# Fitting a helical minibinder to a Niabella lipocalin-like protein

The starting design is a helical minibinder of 76 residues that lays its first helix across the β-strands of its target, a lipocalin-like domain-containing protein from Niabella. All structures and binding effects described here are computed, and however plausible, none has been measured.

Target sequence: MSIVKHRFSLPQGMIPFLFLCITAGCSKDFFKPYSERIIGRWELYDTNKIGLGSSRIVYSEGSFQFSSDGSFFYTRRSGAQYAGTWRLKKYTVTVTNSEGQQSSEQKHSLLLSATNIEDQQVLAENFDDLNFTGTDRFKAEVSNNFNTVTYKFKRN

Starting design: SEEERAIAFAYTLYAYIAPVNEEAHKKLKKALKNGNLAEKIAEAIAIVKEYGYEDDEDLKPYMEFLEKYLEKLKKQ

Computed backbone of the complex, before any changes:
Amino acid sequence: MSIVKHRFSLPQGMIPFLFLCITAGCSKDFFKPYSERIIGRWELYDTNKIGLGSSRIVYSEGSFQFSSDGSFFYTRRSGAQYAGTWRLKKYTVTVTNSEGQQSSEQKHSLLLSATNIEDQQVLAENFDDLNFTGTDRFKAEVSNNFNTVTYKFKRN
Amino acid sequence: SEEERAIAFAYTLYAYIAPVNEEAHKKLKKALKNGNLAEKIAEAIAIVKEYGYEDDEDLKPYMEFLEKYLEKLKKQ
């Protein structure tokens, strides 16, 4: 019968500790402002519309690069390259719950401007609701009275 | 890099003006198609000023950076 004499018999305790440190590191990203969390390169992997009517889908795929200096670079899978800027804004909305109580909720919008460097086609979009869904994932939404288009991104 | 930022900011001036001023749009389109980067930036700045956009609150940060970057390029 094995006994407790080896509860620290090898650096096995370091493996669980490393796992905890990894998870603790992920939770630290939760406290960073969105403008810091979004920096880097992301892939648009899902675009989905919920609701009725037509929606203008400006982005459907590709690589999105957000730089800390406000510059933005977008590359389609075709290789088409766009350059522009990004800007995150916090804004406050009034939310009324099912009990009739009103409260203030903060949301983040993402304004993207991108111009194709060869033919100068402009892609402009304002995502009115951006939320991180994990350390390496975020979703951004464009809504109107009839539908919502949801864009999902994963970090490269 | 500052070069990549300058490219991004120059095309942002273009994207901002294109829907609101067709005459400036046409000049910016030509300016950004011709010349080296310094020449493109110089002409874009001149057009923005010619049409009275230099004090636009939304364009001001891009103009400020581009003017400083252009001056940095002129120093030998």

Along binder helix 1, Glu4 lies against target Phe73, Arg5 against target Asp69, and Ala8 over target Ser71, Phe73 and Gly84. Binder Phe9 and Thr12 meet target Thr85, as does Tyr62 from helix 4. Farther along, binder Tyr11, Tyr14 and Ala15 cover target Thr115, Ile117, Gln120 and Val122, while Lys29 and Lys33 of helix 2 reach target Gln120.

Each round makes one or more substitutions in the running best, which is initially this design.

## The contact face of helix 1

In round 1, Arg5Tyr is predicted to be strongly unfavorable for binding. The original arginine rests against Asp69 in a target loop, and the variant has no reliable modelled pose. A rigid, neutral ring probably suits this acidic spot less than a flexible, positive side chain. The substitution is dropped.

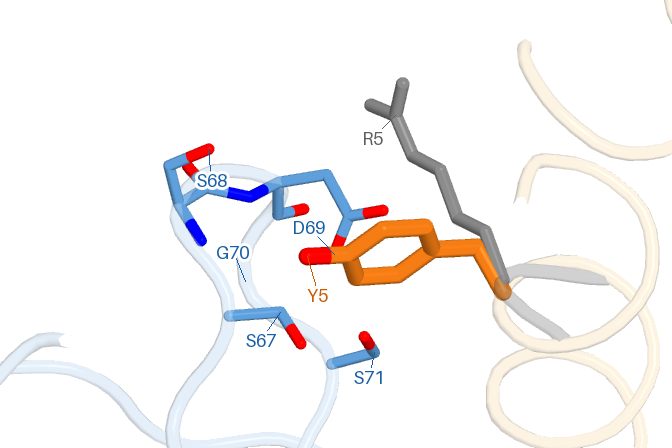
Arg5Tyr overlaid on the earlier pose near target Asp69 and Ser71, with the old side chain gray, the new one orange and target residues blue. The close-ups each come from a single predicted structure, whose polar contacts are dashed; the text follows the consensus of the predictions, so the two can differ.

Round 2 pairs Ala8Ile with Ala15Arg, and here predicted binding falls sharply. Both alanines face target strands, Ala8 at Ser71, Phe73 and Gly84, and Ala15 at Val122. Small side chains let a helix approach a sheet closely, so either enlargement could explain why the variant finds no convincing placement. Both alanines stay.

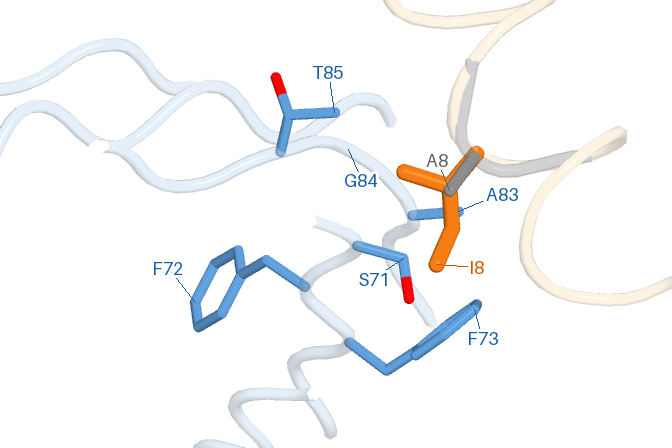
Ala8Ile superimposed on the earlier pose, with target Ser71, Phe73 and Gly84.

The predicted outcome for Tyr11Asp in round 3 is a large loss against the running best. The tyrosine packs on target Thr115 and Ile117 and makes a backbone hydrogen bond with Thr115. With aspartate, the docking becomes uncertain, plausibly because a short, charged group cannot cover this partly nonpolar patch. Tyr11 is retained.

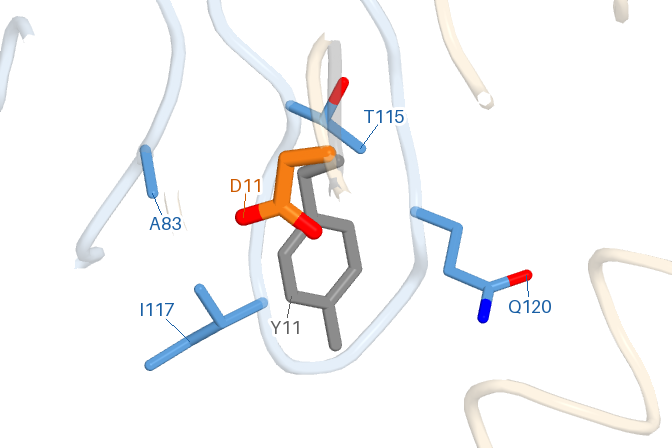
Tyr11Asp placed on the earlier pose beside target Thr115 and Ile117.

The Ala15Glu and Lys29Met substitutions of round 4 severely compromise predicted affinity and are rejected. The first puts a charge where alanine meets target Val122. The second alters a helix 2 residue that touches target Gln120 and shares a backbone hydrogen bond with it. Without a dependable pose, their effects cannot be separated.

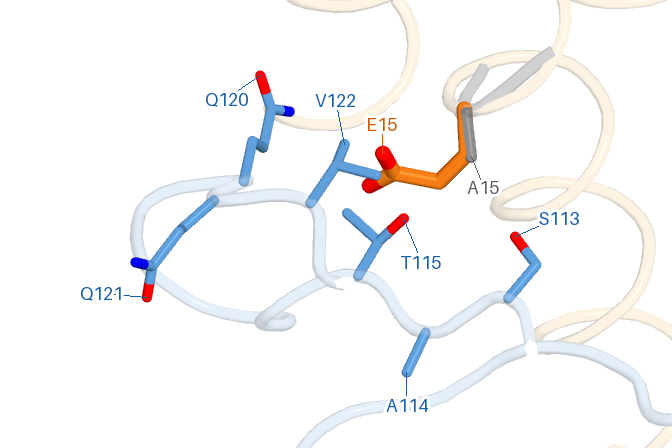
Ala15Glu overlaid on the earlier pose near target Gln120 and Val122.

Incorporating Ala8Val and Tyr14Leu in round 5 is expected to reduce affinity greatly. Valine adds branching close to the backbone opposite target Phe73. Leucine removes a ring that lies on target Thr115, Gln120 and Val122, and cannot offer a side-chain hydrogen bond to Gln120. Either could underlie the poorly defined complex, and neither is kept.

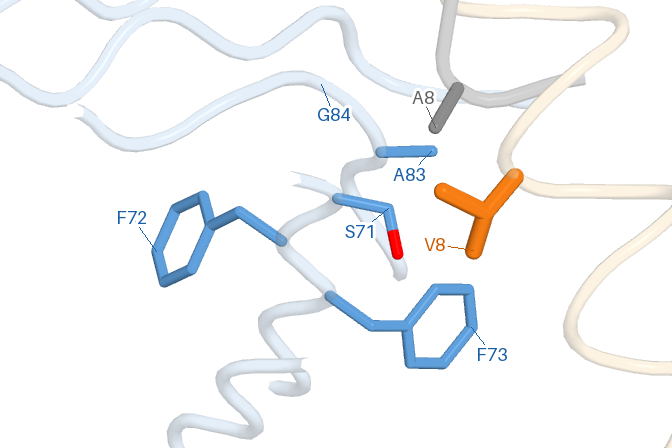
Ala8Val with target Ser71, Phe73 and Gly84.

With Arg5Glu, Ala8Met and Tyr11Gln in round 6, predicted binding deteriorates steeply. Glutamate brings a like charge toward target Asp69, methionine needs more room than alanine, and glutamine withdraws the ring from target Thr115 and Ile117. No trustworthy pose shows which matters most, and the running best stands.

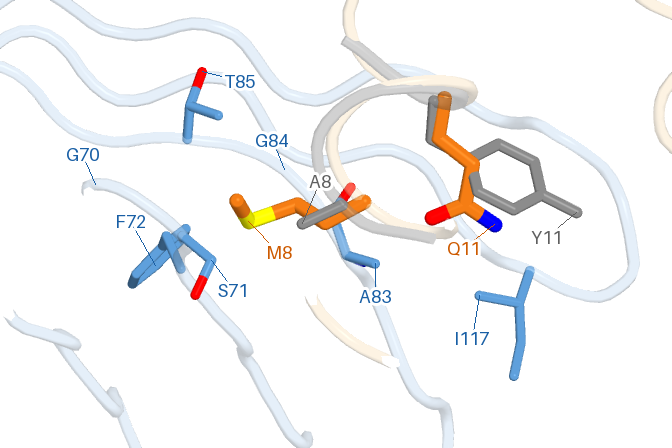
Ala8Met and Tyr11Gln laid onto the earlier pose, with target Ser71, Gly84 and Ile117.

## The patch around target Thr115

Round 7 combines Tyr11Asp with Ala15Leu, a pairing computed to be highly unfavorable. Leucine offers target Val122 a larger nonpolar partner, but the variant cannot be placed with confidence and is discarded. Because Tyr11Asp is damaging alone, this shows only that leucine does not rescue it.

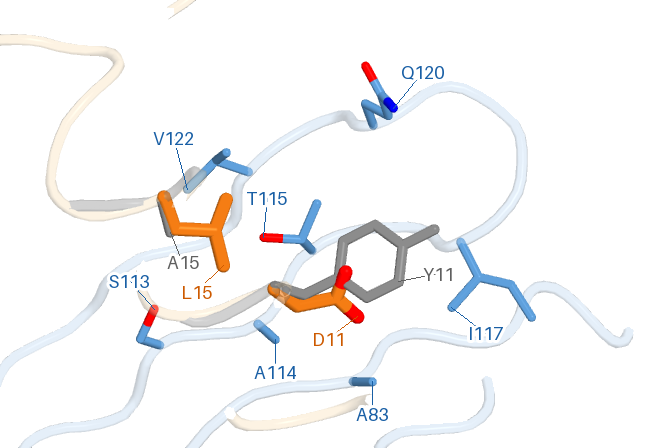
Tyr11Asp and Ala15Leu overlaid on the earlier pose near target Thr115, Ile117 and Val122.

Round 8 tries Tyr11Thr, which lowers predicted binding drastically. Threonine has a hydroxyl but lacks the reach and flat surface that tyrosine presents to target Thr115 and Ile117. The pose again becomes unreliable, so charge alone seems unlikely to explain the aspartate result. Loss of the ring fits both, and tyrosine stays.

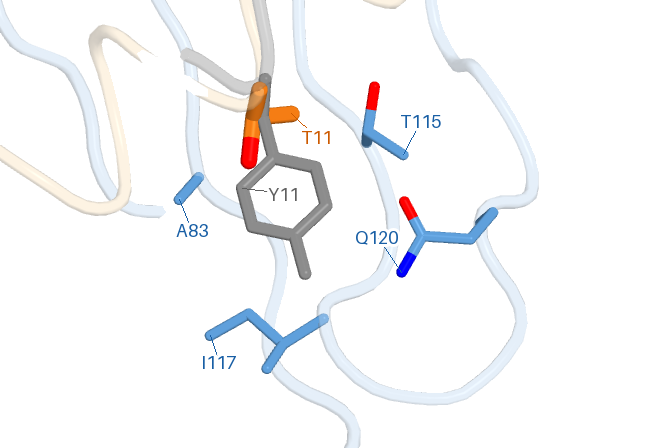
Tyr11Thr beside target Thr115 and Ile117.

For Tyr11Leu with Ala15Val in round 9, the modelled outcome is a heavy loss. Both new side chains are nonpolar, like target Ile117 and Val122, which their predecessors touch, yet no credible complex emerges. Shape may matter as much as hydrophobicity here, although the effect could come from either position. The pair is set aside.

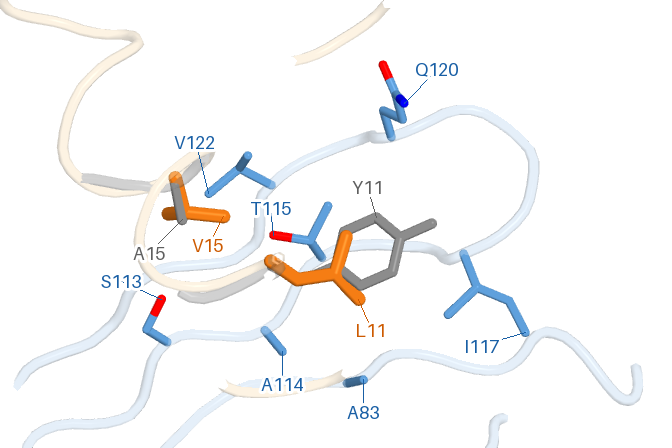
Tyr11Leu and Ala15Val superimposed on the earlier pose, with target Thr115, Ile117 and Val122.

## The surface around target Phe73 and the flanking helices

In round 10, Ile7Leu, Ala8Gly and Tyr14Arg together badly compromise predicted affinity. Ile7, on helix 1, only grazes target Ala83. Glycine removes the methyl group facing target Phe73 and tends to loosen helices, while arginine replaces the ring on target Val122 with a charged chain. The unresolved pose leaves the cause open, and all three are dropped.

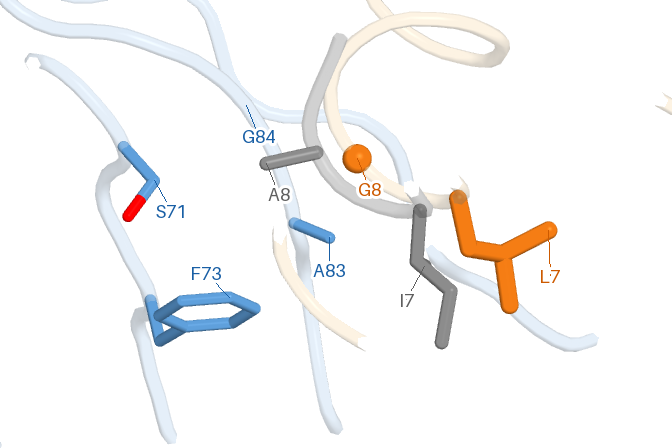
Ala8Gly and Ile7Leu placed on the earlier pose near target Phe73, Ala83 and Gly84.

Introducing Ala8Tyr and Phe9Ile in round 11 is expected to cut affinity sharply. A large ring takes alanine's place over target Ser71, Phe73 and Gly84, and the neighboring ring on target Thr85 is lost. Crowding is a reasonable guess, but there is no firm pose to confirm it. Neither substitution goes forward.

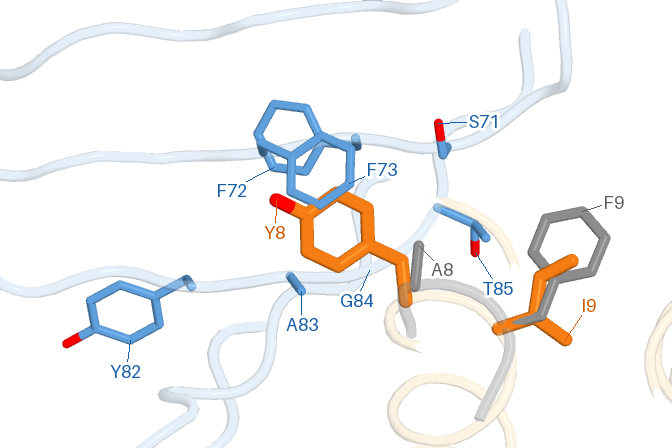
Ala8Tyr and Phe9Ile overlaid on the earlier pose, with target Phe73, Gly84 and Thr85.

Round 12 brings Glu4Lys, Lys29Tyr and Lys33Arg, and predicted binding drops far below the running best. The charge beside target Phe73 is reversed, and both helix 2 contacts with target Gln120 are altered. The rejected variant has no settled placement, and the original contacts do not identify the cause.

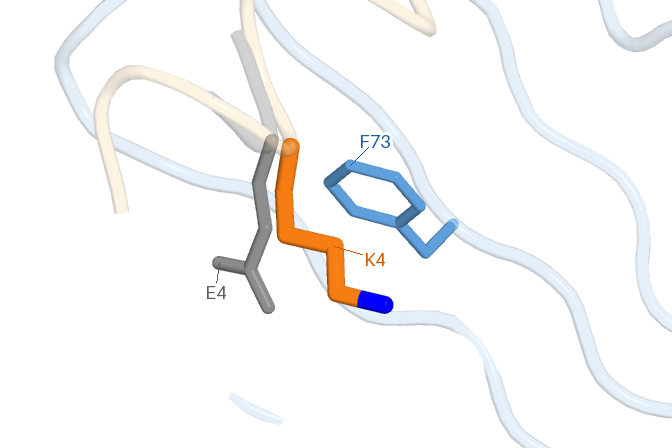
Glu4Lys laid onto the earlier pose beside target Phe73.

Arg5Ser with Ala8Leu, in round 13, is predicted to be very unfavorable. Serine lacks arginine's length and charge near target Asp69, while leucine adds bulk opposite target Phe73. Both may contribute to the uncertain docking, and the running best is unchanged.

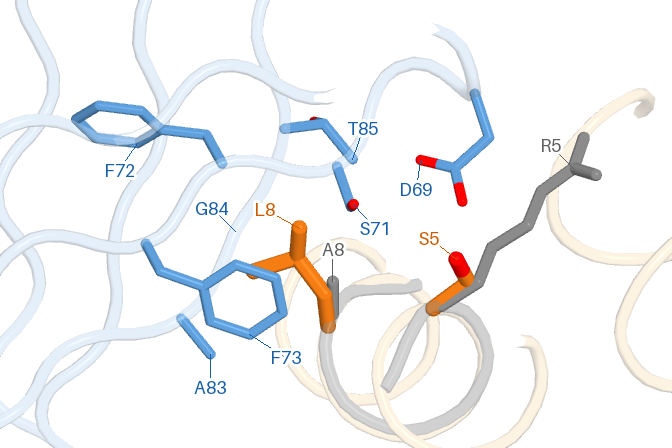
Ala8Leu and Arg5Ser superimposed on the earlier pose near target Asp69, Ser71 and Phe73.

In round 14, Arg5Val, Lys29Leu and Tyr62His lower computed binding by a wide margin. They alter the binder's contacts with target Asp69, Gln120 and Thr85, respectively, and leave no dependable pose. Every replacement tried for Arg5 removes its positive charge, a possible common cause, though only round 1 isolates the position. None of the three is kept.

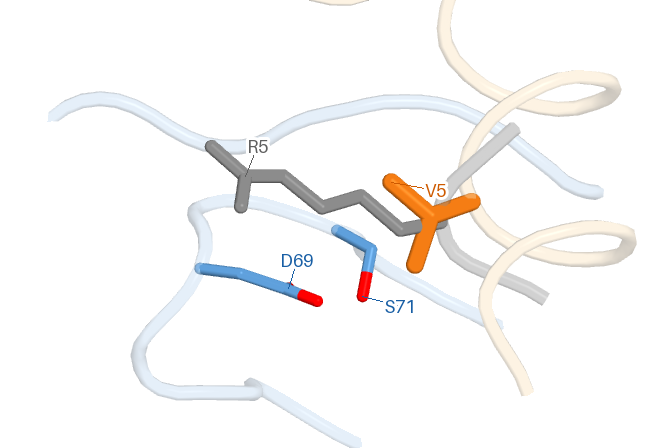
Arg5Val with target Asp69 and Ser71.

The predicted outcome for Glu4Asn in round 15 is a gain over the running best. Asparagine still packs on target Phe73, and binder Tyr11 now also reaches target Ala83. A neutral side chain may sit more comfortably against the aromatic ring, allowing the helix to settle. This variant becomes the running best.

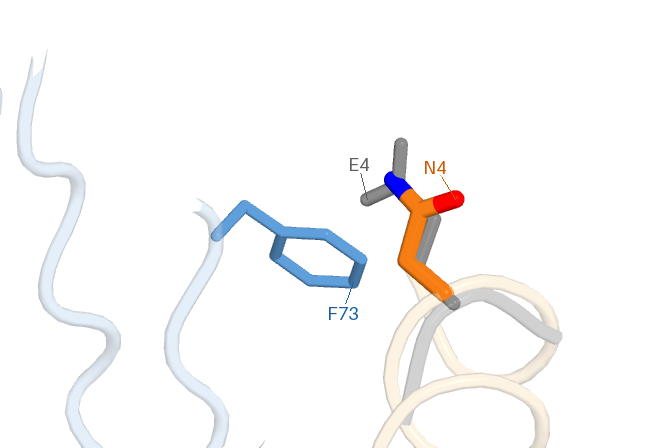
Glu4Asn beside target Phe73.

## The Asp69 loop and the periphery

The Phe9Tyr, Asp55Asn and Lys68Glu substitutions of round 16 boost predicted affinity. Tyr9 keeps the packing on target Thr85 and adds a hydrogen bond to the backbone of target Asp69, presumably through its hydroxyl. Binder Arg5 now forms a salt bridge with that aspartate, while Ala8 loses contact with target Gly84.

Binder positions 55, in a loop, and 68, in helix 4, make no lasting target contact before or after. Tyr9 is therefore the likeliest contributor, but it is not tested alone. All three are carried forward.

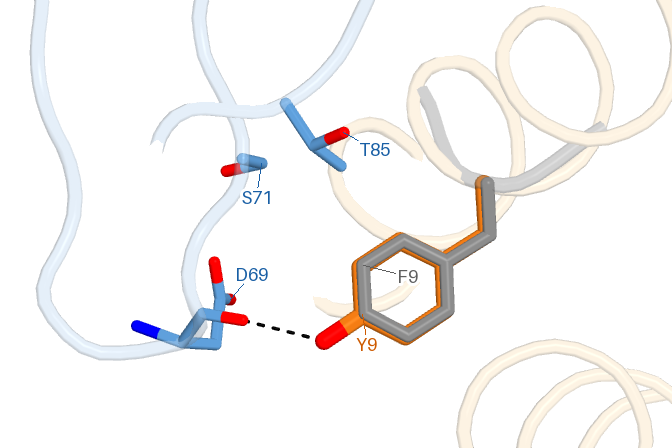
Phe9Tyr with target Asp69, Ser71 and Thr85.

Incorporating Ala10Leu and Val48Ile in round 17 is expected to raise affinity. Neither position, in helices 1 and 3 respectively, touches the target steadily in either version. Elsewhere, binder Tyr11 gains a hydrogen bond to the backbone of target Ile117, and Lys29 loses its backbone hydrogen bond with target Gln120. The larger side chains may improve packing within the binder, though the contacts do not establish this. Both join the running best.

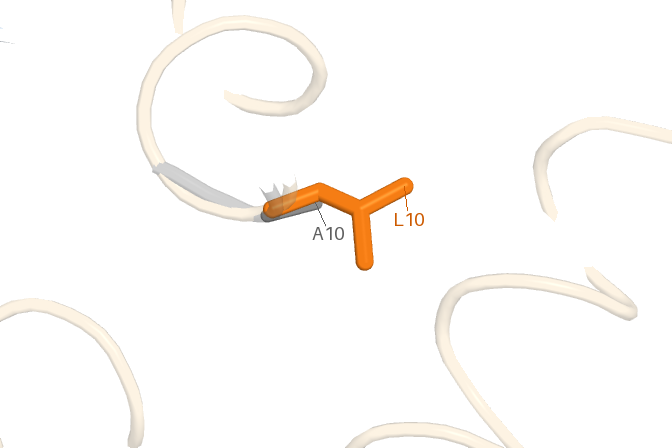
Ala10Leu, with no target residue close enough to be drawn.

With Asn4Leu and Asn55Asp in round 18, predicted binding holds about steady. Leucine packs on target Phe73 as asparagine does, and position 55 still has no stable target contact. Binder Lys29 regains its hydrogen bond with target Gln120, while Ile7 loses a contact it has acquired with target Phe73. Unless the two substitutions offset each other, position 4 seems to accept either neutral side chain. The running best is retained.

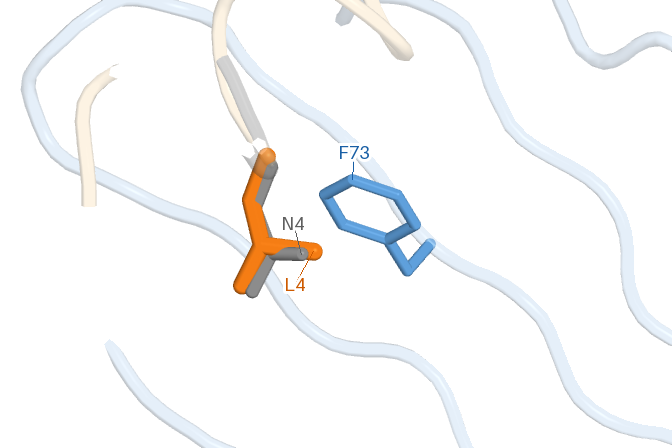
Asn4Leu beside target Phe73.

## What the target asks of a binder

The best design overall comes from round 17 and carries Glu4Asn, Phe9Tyr, Ala10Leu, Val48Ile, Asp55Asn and Lys68Glu. It is predicted to bind far better than the starting design, with a confidently modelled interface.

Final design: SEENRAIAYLYTLYAYIAPVNEEAHKKLKKALKNGNLAEKIAEAIAIIKEYGYENDEDLKPYMEFLEEYLEKLKKQ

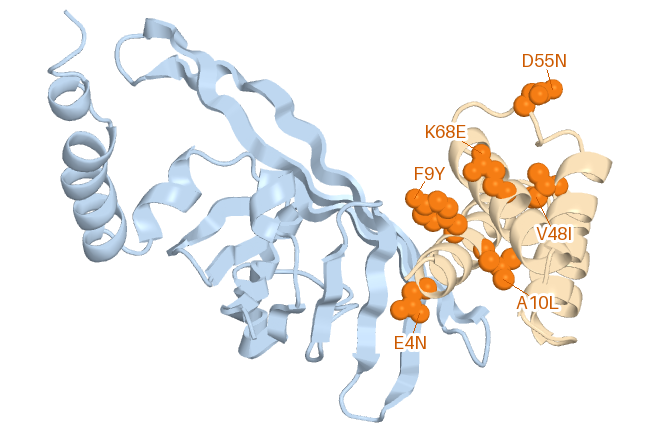
The whole final complex, with the target pale blue, the binder pale orange and side chains that differ from the start as orange spheres.

The predictions favor a binder whose first helix carries the interface. Toward one end, they favor a neutral residue at position 4 and isoleucine at 7 against target Phe73, with Arg5 and Tyr9 engaging the side chain and backbone of target Asp69. In the middle, Thr12 hydrogen-bonds to target Thr85, on which binder Tyr9 and Tyr62 also pack.

Toward the other end, the models favor tyrosine at 11, covering target Ala83, Thr115 and Ile117, and at 14, covering target Thr115, Gln120 and Val122. Binder Lys33 supports this edge at target Gln120. Alanine remains the preferred choice at 8 and 15, although these positions, like 14, change only alongside others. Larger nonpolar residues at 10 and 48 are favored as a pair.

The clearest things to avoid, according to the predictions, are shortening Tyr11 and exchanging Arg5 for a ring. With less certainty, they also argue against any loss of positive charge at position 5, removing the ring at 14, and adding bulk where the two alanines lie against the target's strands.